User: What surface does this minibinder cover on its target, a MarR family winged helix-turn-helix transcriptional regulator from Bacillales?

Target: MELINLKLFQEIDSFYYKLALKNLRAMNKDNLYKNLSYNSLLYLEIILYNKNCTPSFLADTLHVARSAVTVKVNELVAKGLVIKSNSPTDKRVIHLRVSPEVIDDYKEIDKTLIKATREIERNFSDSEVELFIQFLQIISKHYRVAEHEK

Starting binder: MPEVERALREAKAKGPLSFGQKMEIMHAVAARKIRRRIAAAGRPLSPEEVVKIEDEANDESLAEFLDFIDKEAQ

Here is the predicted structure of the unmutated complex.
């Protein structure tokens, strides 16, 4: 039987729990944009973290109909939170990005991560930090989601 | 009793739940609320009407989920 390092597994699991719960509470109680639904915030987050996001990618990721994606995206565009552009390689493909206002608001949310990152960099060598980055990349690889704009 | 709380309590009675499993239950309840409300309309709904139902059901399910998590922490 292969032994799992229970402390390492527990620390990763605890980190995920704390991060996920904090994000869910921010989406419900400390909403960045008053009157935005949880669904709307999920759209913004997916668009923010996925370069060249397309309506098809949103539909696939959220498991919703393309017509529902079109409606929600148009609502977010009307609110000034999402910007459409044509792909430079295929003008029939629409790319989505968040507005500068959304980017600025997410910087305020990221203060906790920035503080944690600075503390790690201050207390560990460049090689130790690089090793930690490799650990995070291994974890991320096992959580990879579908690719968009193939 | 809120629908998400009932679903979580029923699943918890069968064994411990990871946080990811609890989130899956929250989303399953939201999907059930959506299907029920679309069916209750008794007519085809526009995409705009469907999105409104989706938004409301997901907001309700998230609020119920967080209330349950807070109760468990007490």
């Amino acid at each position: 039987m292969e032994l799992i390092n229970l402390k390492l597994f527990q620390e990763i699991d605890s980190f995920y729990y704390k991060l996920a719960l904090k994000n869910l509470r921010a989406m419900n109680k400390d909403n960045l944009y008053k009157n935005l639904s949880y669904n709307s915030l999920l759209y913004l987050e997916i668009i923010l973290y996925n370069k060249n996001c397309t309506p098809s990618f949103l539909a696939d990721t959220l498991h919703v109909a393309r017509s529902a994606v079109t409606v929600k995206v148009n609502e977010l565009v009307a609110k000034g939170l999402v910007i459409k552009s044509n792909s430079p390689t295929d003008k029939r493909v629409i790319h989505l990005r968040v507005s500068p206002e959304v980017i600025d608001d997410y910087k305020e949310i990221d203060k906790t991560l920035i503080k944690a990152t600075r503390e790690i960099e201050r207390n560990f060598s460049d090689s130790e930090v690089e090793l930690f980055i490799q650990f995070l990349q291994i974890i991320s690889k096992h959580y990879r989601v579908a690719e968009h704009e193939k | 009793m809120p629908e998400v709380e009932r679903a979580l309590r029923e699943a918890k009675a069968k064994g411990p739940l990871s946080f990811g499993q609890k989130m899956e239950i929250m989303h399953a309840v939201a999907a059930r609320k959506i299907r029920r409300r679309i069916a209750a309309a008794g007519r085809p709904l526009s995409p705009e009407e469907v999105v409104k139902i989706e938004d409301e059901a997901n907001d309700e399910s998230l609020a119920e989920f967080l209330d349950f998590i807070d109760k468990e922490a007490q």

Model: It covers a mostly helical surface, running from a largely hydrophobic helix face across a polar patch to another helix. All structures and binding effects described here come from prediction rather than measurement. Each variant is compared with the parent sequence, meaning the best design so far.

User: Binder V51, in helix 3, rests against target A68 and V71. How does V51M rate as a replacement?

Model: Harmful, the prediction says. Methionine keeps target V71 and reaches K72 but loses A68, suggesting that a long side chain fits this spot less neatly.

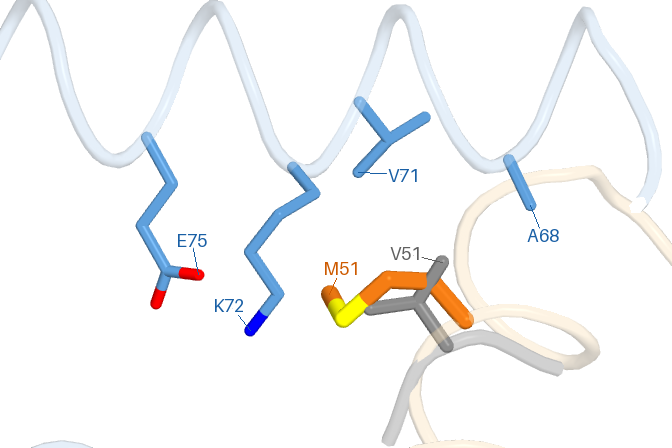
V51M is shown with the old side chain in gray, the new one in orange, and target A68, V71, K72 and E75 in blue. Throughout, dashed lines are the polar contacts of just the one model drawn; the text counts only contacts that most of the models share.

User: Binder D55, in helix 3, hydrogen-bonds to target S37 and N39 and forms a salt bridge with K72, though it lies near the like-charged E75. Could D55S weaken the interaction?

Model: Yes, predicted binding is far weaker. The variant has no reliable modelled placement, so its contacts cannot be read. Serine is short and uncharged, and probably cannot sustain the carboxylate's network.

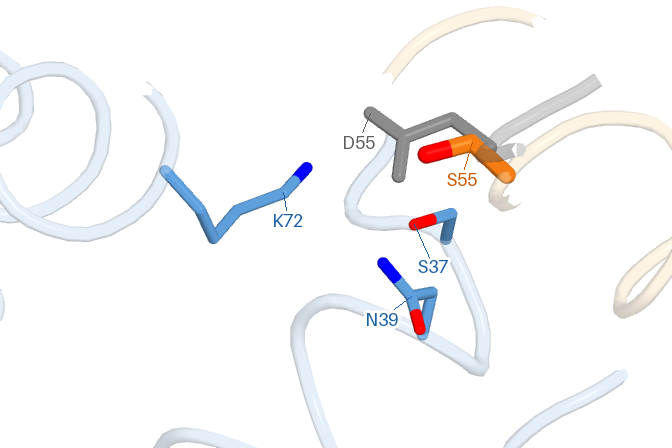
D55S is shown with target S37, N39 and K72.

User: Binder A63, in helix 3, only grazes target N28. What is the verdict on A63N?

Model: Neutral; computed binding is flat. Asparagine adds a hydrogen bond to target N28, which may merely replace bonds that both side chains would otherwise make with water.

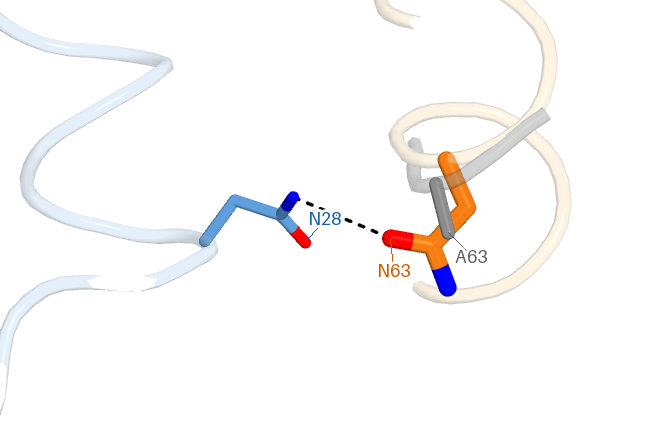
A63N is shown beside target N28.

User: Binder E54, in helix 3, lightly brushes target N39 and A68. Does the E54V variant hold on as well as before?

Model: No, it is predicted to hold on less well. Valine retains only a faint contact with target N39. So small a change hardly explains the loss; the missing charge or valine's poorer fit in helices may contribute.

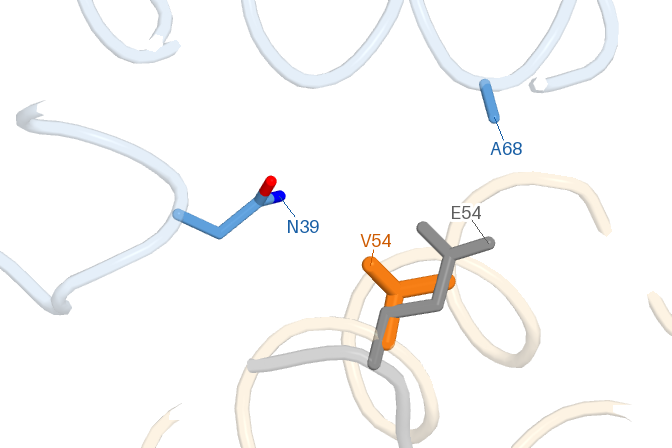
E54V is shown with target N39 and A68.

User: Binder H27, in helix 2, just reaches target Y38. Does binding rise after H27R?

Model: No, it is expected to stay flat. Arginine finds no lasting partner on the target, and histidine's marginal contact was probably little to give up.

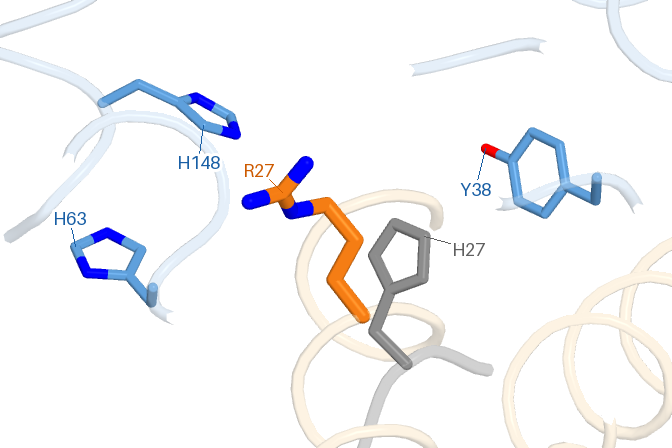
H27R is shown with target Y38, H63 and H148.

User: Binder F19, in helix 2, lies across target Y16, Y17, A20, L21 and L24. Which binds more strongly, F19W or the parent sequence?

Model: Neither; they look equivalent in the prediction. Tryptophan covers the same patch except for target L24, while binder M26 gains contact with target Y38. The larger ring seems to redistribute packing without improving it.

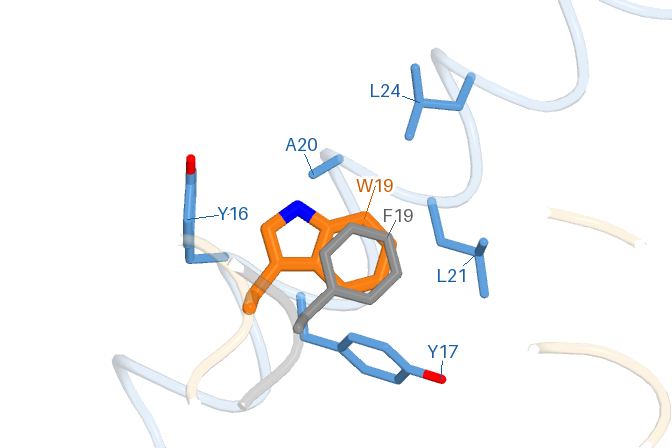
F19W is shown with target Y16, Y17, A20, L21 and L24.

User: Back at binder E54, with its light contacts to target N39 and A68, how does E54W rate?

Model: Most likely harmful to modelled binding, even though tryptophan settles against target V64 and A68. With both a small and a large hydrophobic residue faring worse, glutamate's charge or polarity may matter more than added packing.

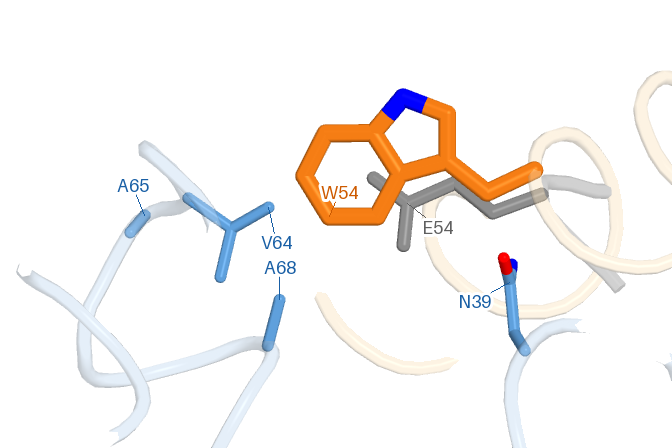
E54W is shown with target N39, V64, A65 and A68.

User: Binder D70, in helix 3, makes a salt bridge with target R25. Could D70A weaken the interaction?

Model: Unlikely; it is predicted to stay similar. Alanine makes no persistent target contact, so the bridge appears dispensable, perhaps because it lies at the edge of the interface, where water screens charges.

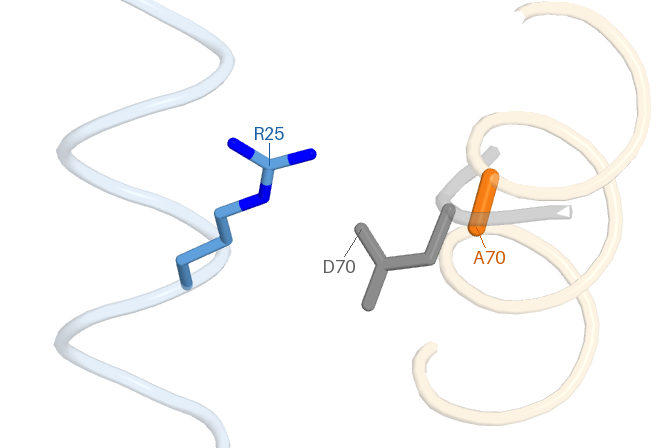
D70A is shown beside target R25.

User: Binder M23, in helix 2, leans on target L24. What verdict would you give M23W?

Model: Unfavourable; predicted binding goes down. Tryptophan meets target L24 and Y38, and binder H27 also closes on that tyrosine. However, binder F19 loses target L21, and binder L62 loses target N28. The bulky ring plausibly disturbs the neighbouring fit.

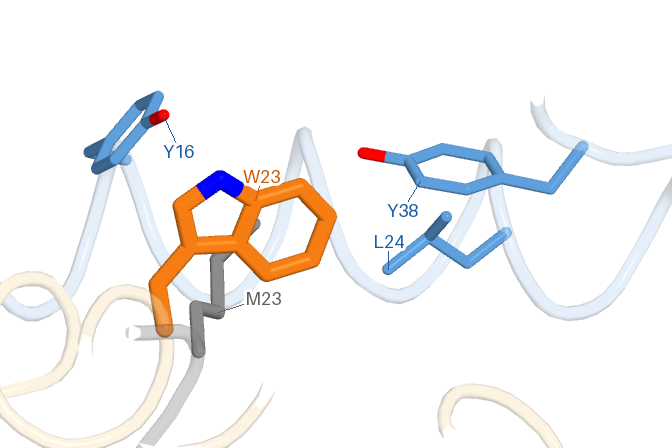
M23W is shown with target Y16, L24 and Y38.

User: Binder D59, in helix 3, sits against target S37 and hydrogen-bonds to the backbone of Y38. Does D59L hold the target as well?

Model: No, its computed hold is weaker. Leucine only skims target N28 and Y38, and binder D55 loses its packing against target S37. Binder P47 gains contact with target V71, and binder N58 with target Y38 and N39, but these apparently cannot replace the backbone hydrogen bond, which leucine's side chain cannot make.

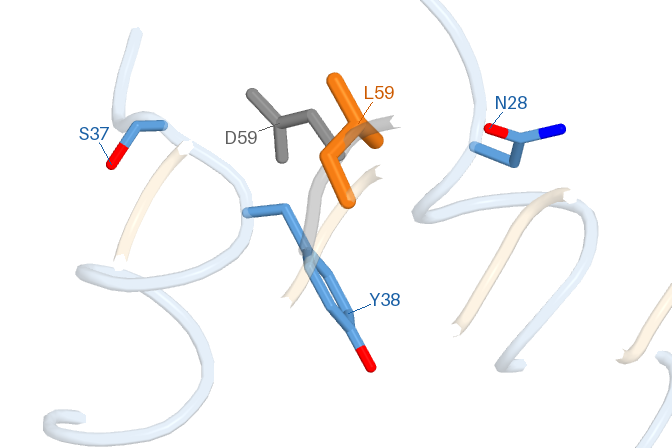
D59L is shown with target N28, S37 and Y38.

User: Returning to binder F19, spread over target Y16, Y17, A20, L21 and L24, does binding rise after F19V?

Model: No, it stays level in the prediction. Valine reaches only target Y16 and Y17, while binder M26 again picks up target Y38. That may compensate, and it suggests that an aromatic ring is not essential here.

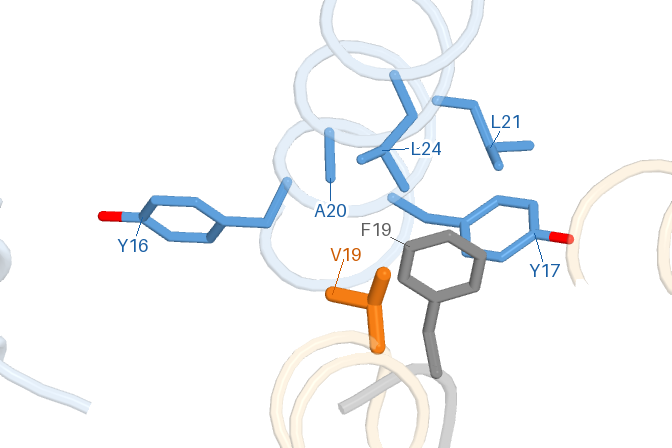
F19V is shown with target Y16, Y17, A20, L21 and L24.

User: Binder S18, in a loop, has no stable contact with the target. How does S18R rank against the parent sequence, which is still the starting design?

Model: The variant is predicted to bind more strongly. Arginine forms a salt bridge with target D13, so its length and positive charge probably extend the interface to an acid that serine cannot reach. S18R joins the parent sequence.

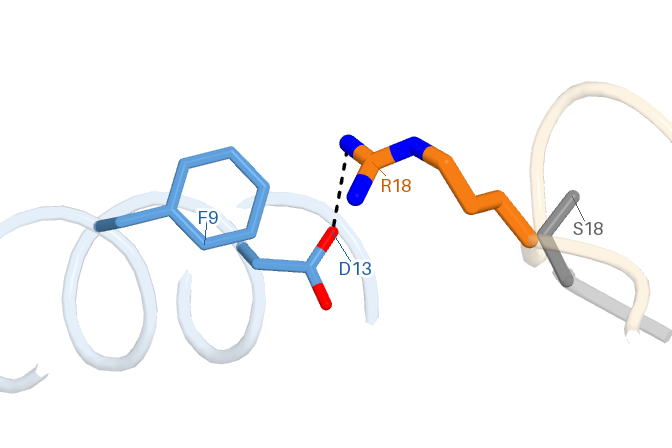
S18R is shown with target F9 and D13.

User: On that background, how does M23V rate, given binder M23's contact with target L24?

Model: Neutral, going by the prediction. Valine only grazes target L24. Taken with M23W, this suggests that the position tolerates less bulk more readily than more. Methionine stays.

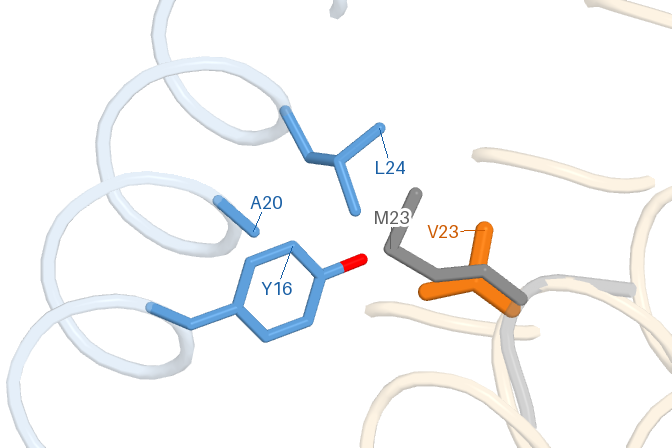
M23V is shown with target Y16, A20 and L24.

User: Could D70T, replacing the binder aspartate that pairs with target R25, weaken the interaction?

Model: Probably not; expected binding is similar. Threonine makes a hydrogen bond to target R25 in place of the salt bridge. Since alanine does about as well, neither interaction seems to add much.

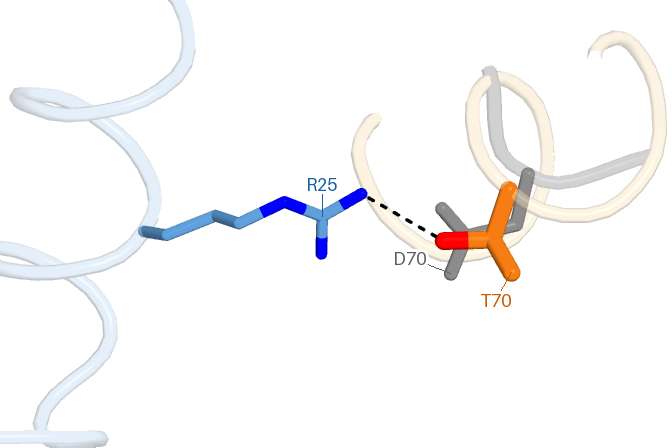
D70T is shown beside target R25.

User: What is the verdict on V51A, where the binder's valine nestles against target A68 and V71?

Model: Unfavourable; computed binding drops. Alanine keeps target V71 but loses A68, just as methionine does. Valine's compact, branched shape seems suited to touching both.

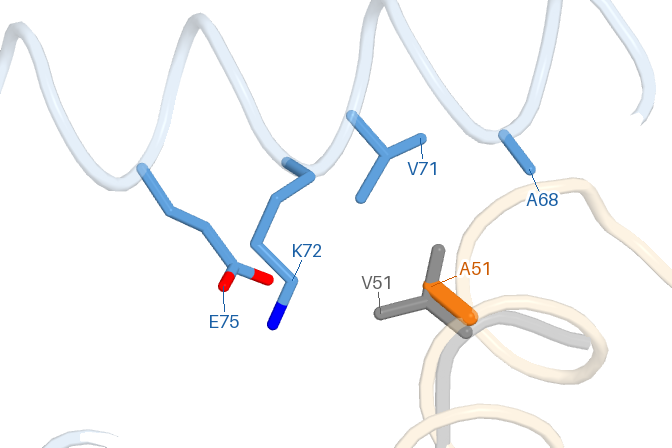
V51A is shown with target A68, V71, K72 and E75.

User: Binder L66, in helix 3, contacts target L24, R25 and N28. Does the L66M variant still hold on as well?

Model: Yes, just as well in the model. Methionine keeps target L24 and R25 and trades N28 for L21, apparently an even exchange between similarly sized hydrophobic side chains.

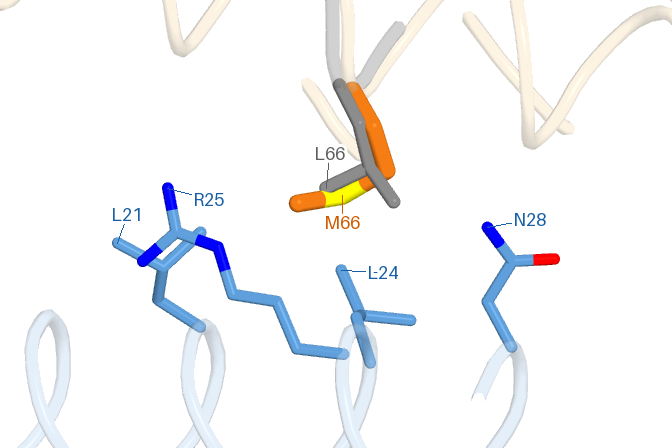
L66M is shown with target L21, L24, R25 and N28.

User: Binder F65, in helix 3, rests on target L24. Does binding rise with F65H?

Model: No, predicted binding is about unchanged. Histidine scarcely reaches target L24, and binder F19 loses target L21. Other binder side chains also cover target L24, which may make this contact expendable.

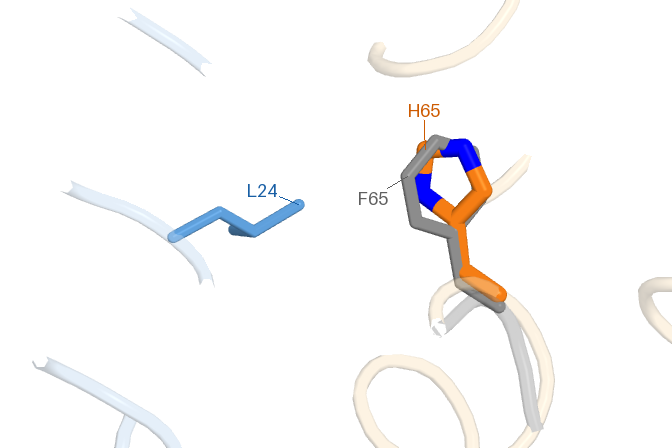
F65H is shown beside target L24.

User: Binder N58, in helix 3, makes only glancing contact with target Y38 and N39. Which binds more strongly, N58M or the parent sequence?

Model: The variant appears stronger in the prediction. Methionine lies closely against target Y38 and N39, and its flexible, nonpolar chain probably covers the tyrosine ring better than a short amide does. N58M is carried forward alongside S18R.

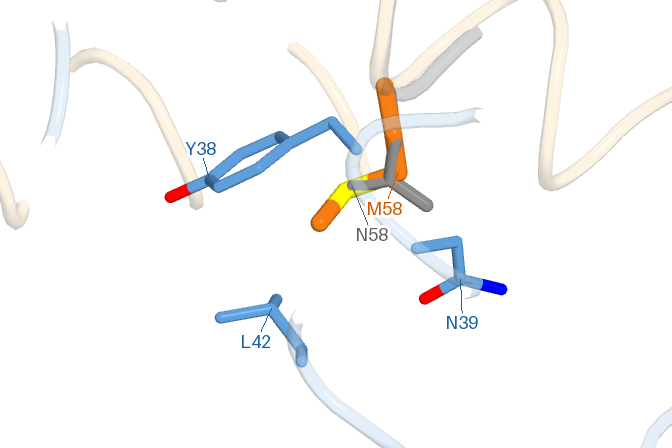
N58M is shown with target Y38, N39 and L42.

User: Binder L62, in helix 3, now sits among target L24, M27, N28 and Y38. How does L62I rate?

Model: It is predicted to be harmful. Isoleucine keeps the other partners but loses target M27. Binder F19 trades target L24 for Y16, and binder H27 loses a hydrogen bond to target Y38 that is present in the parent sequence. Branching closer to the backbone may spoil a snug fit and shift the neighbours.

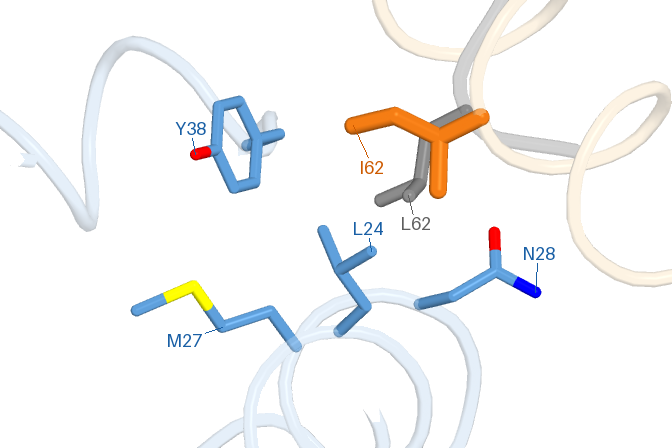
L62I is shown with target L24, M27, N28 and Y38.

User: Which design comes out best overall?

Model: S18R+N58M, which is predicted to bind far better than the starting design and has a confidently modelled interface.

Its sequence is: MPEVERALREAKAKGPLRFGQKMEIMHAVAARKIRRRIAAAGRPLSPEEVVKIEDEAMDESLAEFLDFIDKEAQ

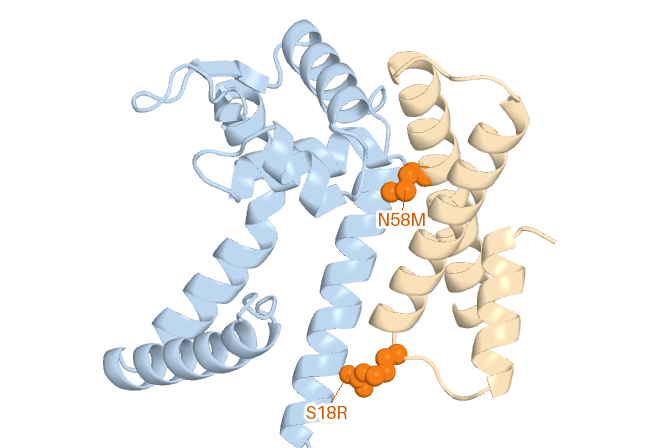
The whole S18R+N58M complex is shown with the target in pale blue, the binder in pale orange and the changed side chains as orange spheres.

User: What does this target want from a binder?

Model: The predictions favor an interface carried mainly by binder helix 3. At its polar centre, they favor aspartate at binder position 55, facing target S37, N39 and K72, and at 59, facing the backbone of target Y38. Around these they favor closely fitted hydrophobic side chains: valine at 51 against target A68 and V71, methionine at 58 against target Y38 and N39, and leucine at 62 among target L24, M27, N28 and Y38. They also favor arginine at binder loop position 18, paired with target D13, and keeping glutamate at binder position 54, though its contacts do not reveal why.

Binder positions 19, 27, 63, 65, 66 and 70 accept the replacements tried with little predicted change. The predictions argue against serine at binder position 55 above all, and also against hydrophobic replacements at 54 or 59, a longer or shorter side chain at 51, isoleucine at 62 and a bulky ring at 23.